User: The target is a bacterial thioesterase.

Target sequence: MARPDPALLDPARYPFGNAVTTRFADLDPNGHINNVAMAAVFEDARLRFITAVGMPKNADGARFMVANVTIDYLAQAYYPAGLECRVGALPGGRSSWSLRQLILQDGRPVATAHVTIVFTDGKRPQPIDPALRERLDAWLIR

Starting minibinder: SDEEIIRVVLTEEELRAALARVRRAGFPRVAERVERLHPRAGGEEITVRFPAGDPAFFALEAALYSLGIPMTVTENYS

Backbone model:
């Protein structure tokens, strides 16, 4: 398995972030945060980012659809320390765009994700309009 | 179509431990299938594919994660 690009494990490169409180209910029997909870943290952070970009669900008949989620689970996370979540956009294609996500605990990367999103009219891929493209460019990973 | 993919590099000992958990979770035939992909000396990346929603996928993912074995999980949507 190829290691993630070390540069993408640096939280300073990501323009968006939020903190997440770990919960006792999310522990597996060994006392670590379970993988289902980690995936939910990724999903929540992604939705917060999309809201910040300004792409509300179903606006103007346009919508986005997730085509692919790839998660690299790098290390286990623990309770009760919090999680730092980071999100940023990557250069996209005509009808698609991508983002990367990074979760850290106490400065240590514990997981990272790559998500591909397709812009659509509900049935077919559509070109990303210039205004949305400009907003996404403002959120690029540096 | 929708599928879920696990990619992982592991030793024979790590594979045995993960598959023991998969068997205890009720998926002995899946454990046998994955066992035939077992790594050789020095370890190899194995790739296991599941239809979306297959309970065996979640069992394998949880087993690997609980053992602290790094892995890559991909979900493709159509």
């Amino acid at each position: 398995m190829a290691r993630p690009d070390p540069a993408l494990l640096d939280p300073a490169r990501y323009p968006f972030g939020n903190a997440v409180t770990t919960r006792f209910a999310d522990l597996d029997p060994n006392g670590h945060i379970n993988n289902v909870a980690m995936a939910a943290v990724f999903e929540d952070a992604r939705l917060r980012f999309i809201t910040a970009v300004g792409m509300p669900k179903n606006a103007d008949g346009a919508r986005f659809m997730v085509a692919n989620v790839t998660i690299d689970y790098l290390a286990q996370a623990y309770y009760p320390a919090g999680l730092e979540c980071r999100v940023g956009a990557l250069p996209g294609g005509r009808s698609s765009w991508s983002l990367r996500q990074l979760i850290l605990q106490d400065g240590r990367p514990v997981a990272t994700a790559h998500v591909t999103i397709v812009f659509t009219d509900g049935k077919r891929p559509q070109p990303i309009d210039p205004a949305l493209r400009e907003r996404l460019d403002a959120w690029l990973i540096r | 179509s929708d599928e879920e993919i696990i990619r992982v590099v592991l030793t024979e000992e790590e594979l045995r431990a993960a598959l023991a958990r998969v068997r205890r979770a009720g998926f002995p035939r899946v454990a046998e299938r994955v066992e035939r992909l077992h790594p050789r000396a020095g370890g190899e990346e194995i790739t296991v594919r599941f239809p979306a929603g297959d309970p065996a996928f979640f069992a394998l993912e949880a087993a690997l994660y609980s053992l602290g074995i790094p892995m890559t999980v991909t979900e493709n949507y159509s």

All structures and binding effects here are predictions, not measurements. What does E45F/S66L/E75D do to the binder?

Reply: Computed binding goes down sharply, so the starting design stays. Originally, binder E45 hydrogen-bonds to target M1, the S66 backbone to target Q76, and the E75 backbone to target V69. The mutant has no reliable bound structure, so the loss cannot be traced to one edit.

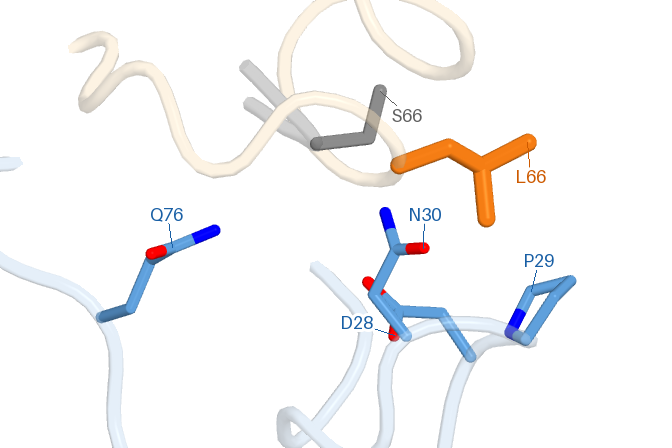
S66L overlaid on the starting pose near target D28, N30 and Q76, with the old side chain gray, the new one orange and target residues blue. Only one of the repeated predictions is pictured each time, with dashes for its possible hydrogen bonds; the description keeps to bonds found in a majority of the models.

User: What about A62S/Y65Q?

Reply: This pair is predicted to improve binding and becomes the best design so far. On the binder's third helix, Q65 keeps tyrosine's hydrogen bond to the target I33 backbone and adds hydrogen bonding to target N35. A slimmer amide may suit this polar patch, though its effect is not isolated from that of S62, which makes no lasting contact. Binder P70 also settles against target M1, while binder S66 loses its bond to target Q76.

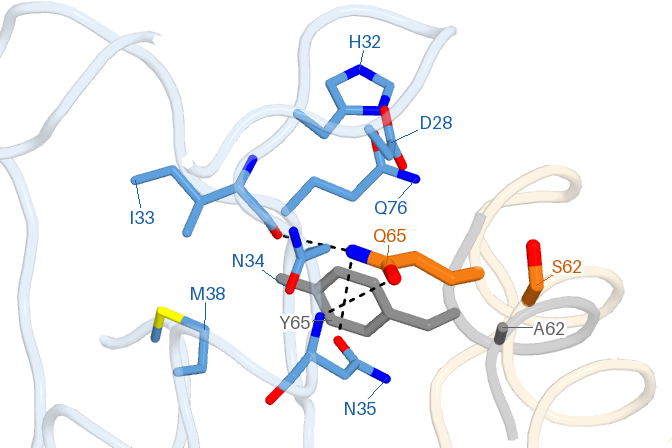
Y65Q and A62S beside target I33, N34, N35 and Q76.

User: Building on that, how does F58P/Q65Y/E75D fare?

Reply: It is expected to be a much weaker binder, and its placement is uncertain. Q65Y reverses the recent change facing target N35. Binder F58 only grazes target V36, but proline lacks a backbone NH and could disturb the third helix.

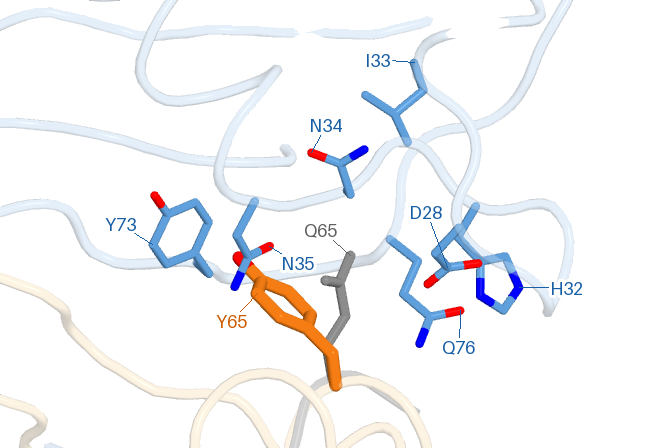
Q65Y overlaid on the earlier pose near target I33, N34 and N35.

User: And E61R/T72V/Y77L?

Reply: Computed binding falls steeply, leaving no dependable model of the complex. Beforehand, binder E61 rests against target N35, T72 hydrogen-bonds to target D72, and Y77 lies on target V66 and A67. Losing the threonine hydroxyl or the aromatic ring could matter, as could reversing the charge at 61.

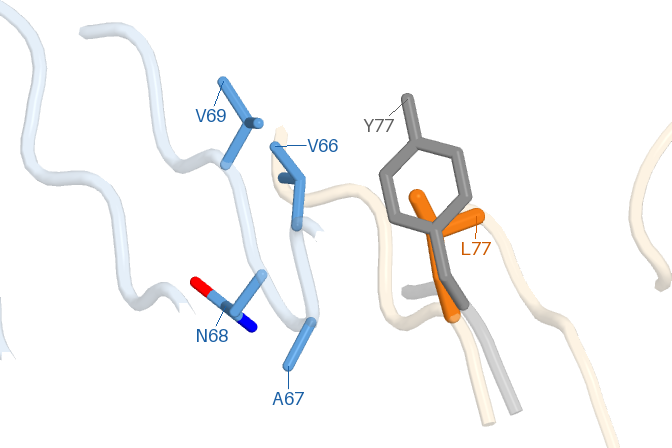
Y77L beside target V66, A67, N68 and V69.

User: What happens with E45R/P70V/T72I?

Reply: These edits are predicted to impair binding severely. Binder E45 has little contact to lose, but P70 lies against target M1, and isoleucine cannot reproduce the T72 side-chain bond to target D72. Those are only possible causes, since the mutant cannot be placed reliably.

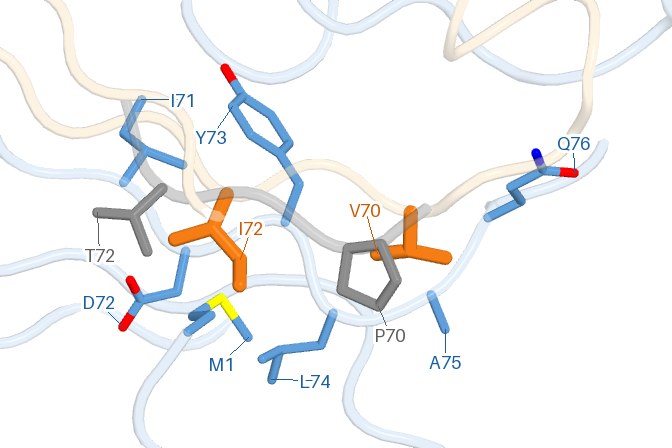
T72I and P70V overlaid on the earlier pose near target M1, D72 and L74.

User: How about E45R/Q65H/V73L?

Reply: Expect a far weaker binder, with no trustworthy bound arrangement. Histidine may not reproduce the hydrogen bonds of binder Q65 to target I33 and N35. In the binder's third strand, V73 pairs with target I71 and touches target Y73, and the longer leucine may fit less well there.

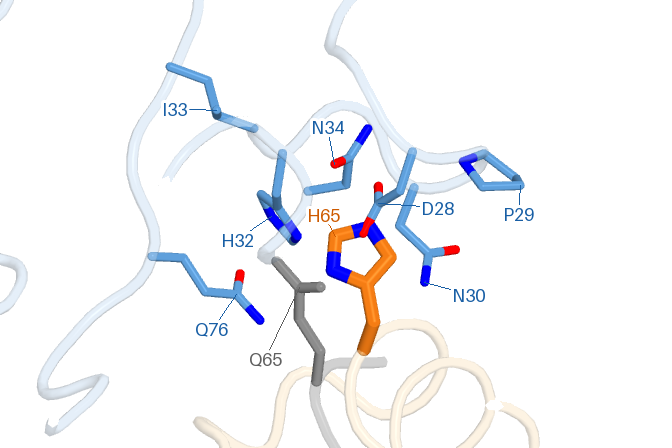
Q65H overlaid on the earlier pose near target H32, I33 and N34.

User: What does E61S/M71F/E75D do?

Reply: Computed binding goes up, and these edits join the best design so far. Binder S61 hydrogen-bonds to target N35, which glutamate only leaned on. F71 keeps methionine's backbone pairing and packing with target Y73 and also reaches N35, plausibly filling the space better. D75 preserves the pairing with target V69, while binder Q65 loses its bond to the N35 side chain. E75D appeared in earlier losing mutants, so a poor combination does not condemn every member.

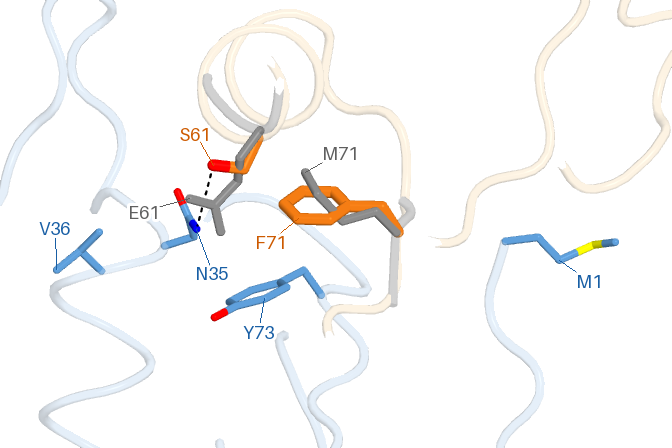
M71F and E61S beside target N35, V36 and Y73.

User: From there, what about V73L/Y77S?

Reply: A large drop in binding is predicted, and the docking becomes unreliable. Serine is probably too small to replace binder Y77 against target V66 and A67. Leucine again replaces the valine touching target Y73, so either edit could contribute.

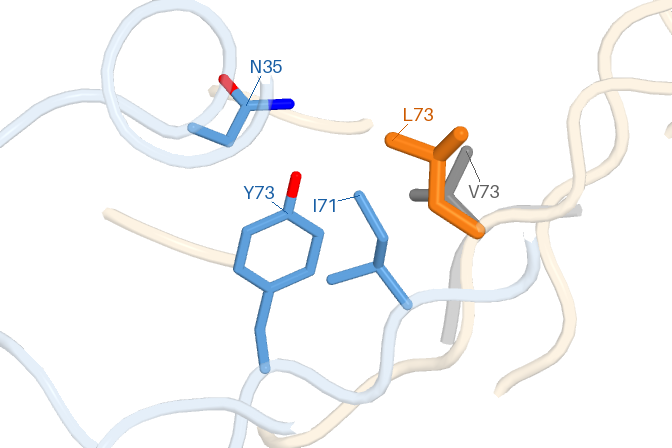
V73L beside target N35, I71 and Y73.

User: And L67Y/P70D/T72R?

Reply: This mutant is expected to bind far more weakly. Binder L67 only brushes target Q76, whereas P70 contacts target M1 and T72 bonds to target D72. Arginine might seem a natural partner for that aspartate, but no credible complex emerges to support a salt bridge.

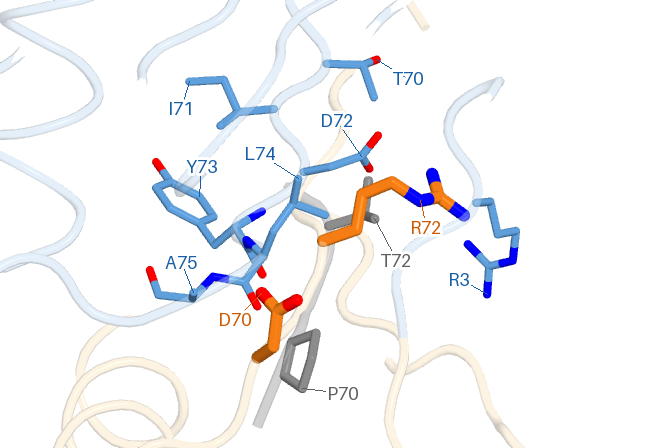
T72R and P70D overlaid on the earlier pose near target R3, D72 and L74.

User: What comes of S62K/Q65V/P70L?

Reply: Computed binding drops heavily, with no settled binding geometry. Valine cannot make the side-chain hydrogen bonds that binder Q65 offers the backbone of target I33 and N35. Lysine also adds bulk near N35, and leucine replaces the proline against target M1, so the cause is ambiguous.

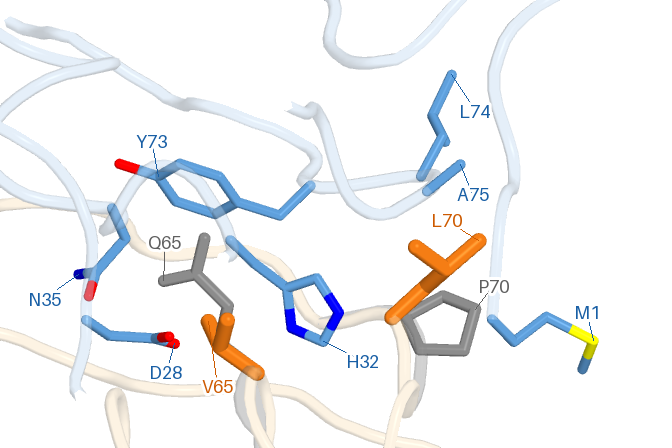
Q65V and P70L overlaid on the earlier pose near target M1, H32 and N35.

User: How does F58Y/S61A/Y77K compare?

Reply: It is predicted to impair binding greatly. Binder Y58 still contacts target V36, but A61 loses serine's hydrogen bond to target N35. K77 keeps the backbone pairing with target A67 while giving up the ring's packing on V66 and A67. This suggests that side chains matter even when the pairing survives.

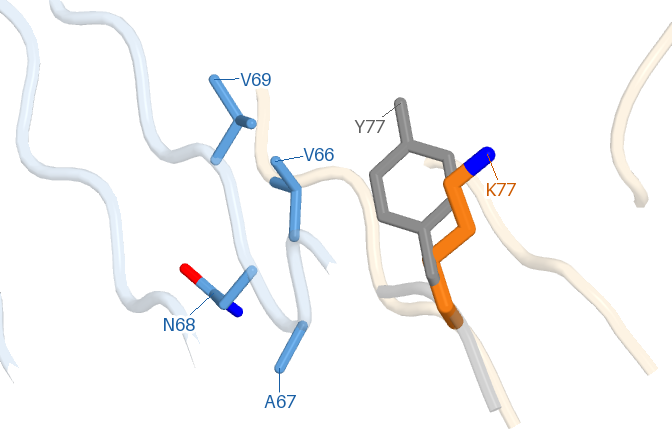
Y77K beside target V66, A67, N68 and V69.

User: What about E35R/Q65N/N76R?

Reply: Computed binding goes down. Binder position 35, in the second helix, has no stable target contact either way. N65 keeps the bond to target I33 and, along with binder S66, bonds to target D28, but loses contact with target N34 and N35. R76 gives up asparagine's hydrogen bond to target N68. Either set of losses might outweigh the gains.

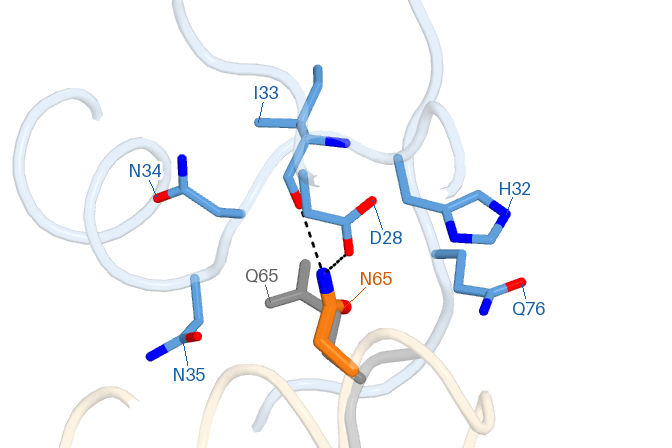
Q65N beside target D28, I33, N34 and N35.

User: And V9P/F57L?

Reply: The prediction is a much weaker binder. Binder loop position 9 touches target M1 before and after, and helix position 57 loses only a glancing contact with target N35. The contacts do not explain so large a change.

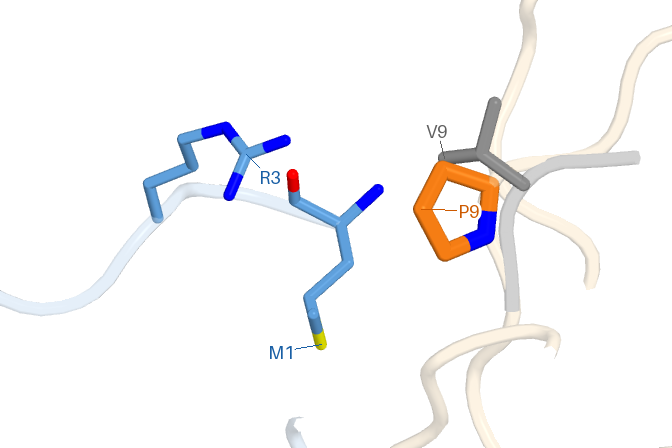
V9P beside target M1 and R3.

User: What does Q65H/S66D/F71S do?

Reply: Predicted binding falls a long way, and the mutant's position is unresolved. Serine removes the binder F71 ring from target N35 and Y73, and histidine replaces the amide bonded to the target I33 backbone. Binder S66, which bonds to target N30, becomes an acid that target D28 might repel.

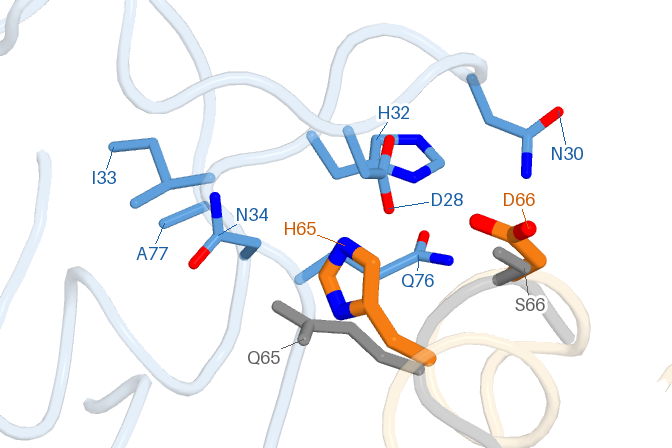
Q65H and S66D overlaid on the earlier pose near target D28, N30 and I33.

User: How about Q65N/T74I/D75Y?

Reply: This is expected to be a stronger binder and becomes the best design so far. Binder I74 trades a hydrogen bond with target T70 for packing, and Y75 adds side-chain contact with target V69 while keeping the backbone pairing. N65 still bonds to target I33 but now just rests against N35, and the binder S66 backbone regains its bond to target Q76. Since Q65N also occurs in a losing mutant, the added strand packing is a plausible explanation, though it is not isolated.

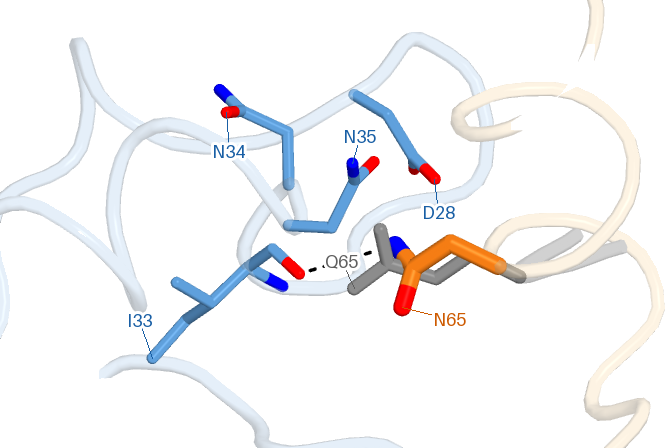
Q65N with target D28, I33, N34 and N35.

User: On that design, what does V9A/F71Y/I74G do?

Reply: Computed binding goes down substantially. Binder position 9 stays marginal, and new hydrogen bonds appear, including one from Y71 to target N35. However, glycine removes the I74 packing on target T70 and may loosen the strand. Extra hydrogen bonds do not guarantee a predicted gain.

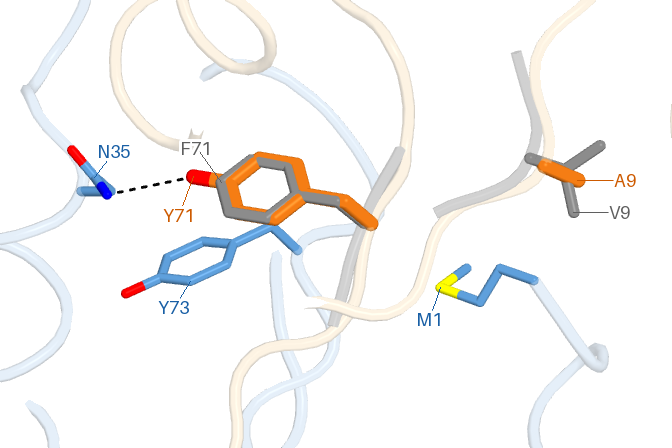
F71Y and V9A beside target M1, N35 and Y73.

User: And E45S/S66T/Y75P?

Reply: The combination is predicted to impair binding badly, with no convincing complex. Proline removes both the ring lying on target V69 and the backbone NH available for strand pairing, making it a likely culprit. Threonine could also disturb the bonds from binder S66 to target D28 and Q76, while binder E45 is peripheral.

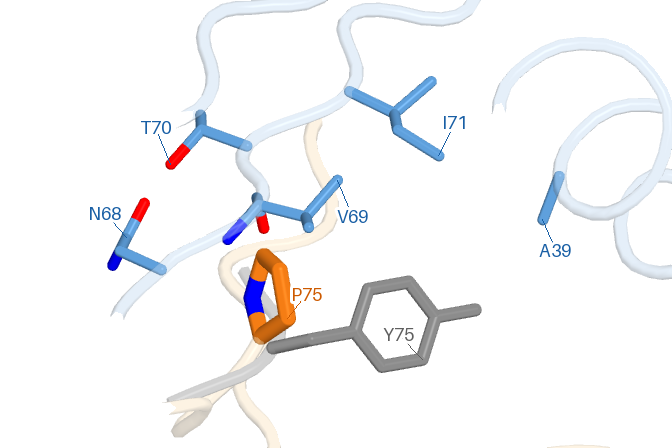
Y75P overlaid on the earlier pose near target N68, V69 and T70.

User: What happens with I46F/P70E/N76R?

Reply: Much weaker binding is expected. Binder E70 exchanges contact with target M1 for a salt bridge to target R3 and packing on L74. R76 still bonds to target N68, and F46 stays off the interface. Although the strand gains packing, binder N65 loses target I33 and N35, and S66 loses its bond to target Q76. The gains may come at the expense of the helix's grip.

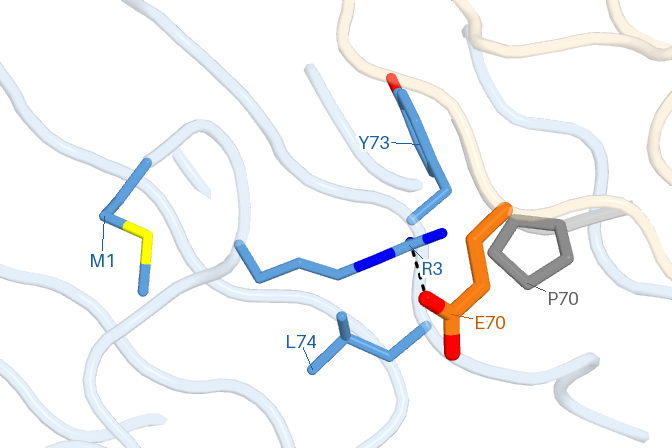
P70E beside target M1, R3, Y73 and L74.

User: What about N65D/T72S/Y75D?

Reply: Computed binding declines sharply. Binder D65 bonds to target H32 instead of I33 and puts a negative charge close to target D28, probably causing repulsion. D75 keeps its pairing with target V69 but loses the ring's packing. S72 retains the hydrogen bond to target D72, making it a less likely cause.

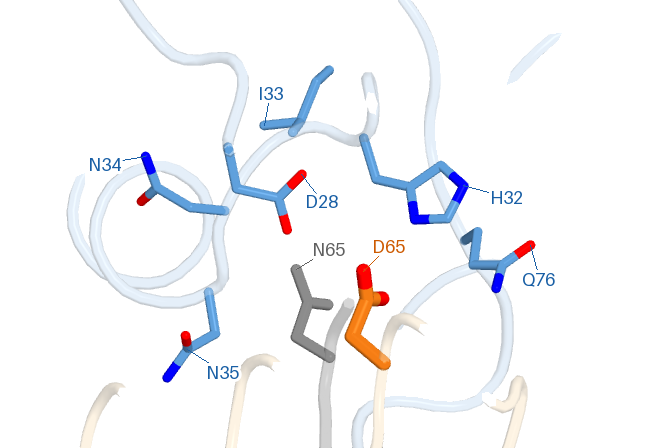
N65D beside target D28, H32, I33 and Q76.

User: Which design is best overall?

Reply: The one carrying E61S/A62S/Y65N/M71F/T74I/E75Y relative to the start. It is predicted to bind far more strongly than the starting design, and its interface is modelled with confidence.

Final sequence: SDEEIIRVVLTEEELRAALARVRRAGFPRVAERVERLHPRAGGEEITVRFPAGDPAFFALSSALNSLGIPFTVIYNYS

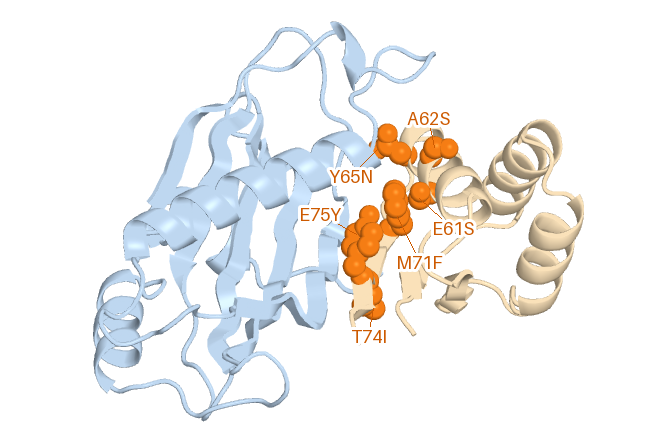
The whole final complex, with the target pale blue, the binder pale orange and side chains that differ from the start as orange spheres.

User: What does this target want from a binder?

Reply: The predictions favor a strand whose positions 71, 73, 75 and 77 pair with the backbone of target Y73, I71, V69 and A67, respectively. Aromatic rings at binder 71, 75 and 77, a compact valine at 73 and isoleucine at 74 supply packing. Between them, small polar side chains at 72 and 76 hydrogen-bond to target D72 and N68, and the preceding binder P70 rests on target M1.

On the binder's helix, they favor an aromatic at 58 against target V36, serine at 61 for target N35, a neutral amide at 65 for the target I33 backbone, and serine at 66 near target D28 and Q76.

Because the edits come in groups, these preferences are inferences. The predictions argue against proline within the contacting helix or strand, acidic side chains near target D28, removing the hydroxyl at binder 72, stripping the packing from binder 71, 74, 75 or 77, and gaining new contacts at the cost of the helix's hydrogen bonds.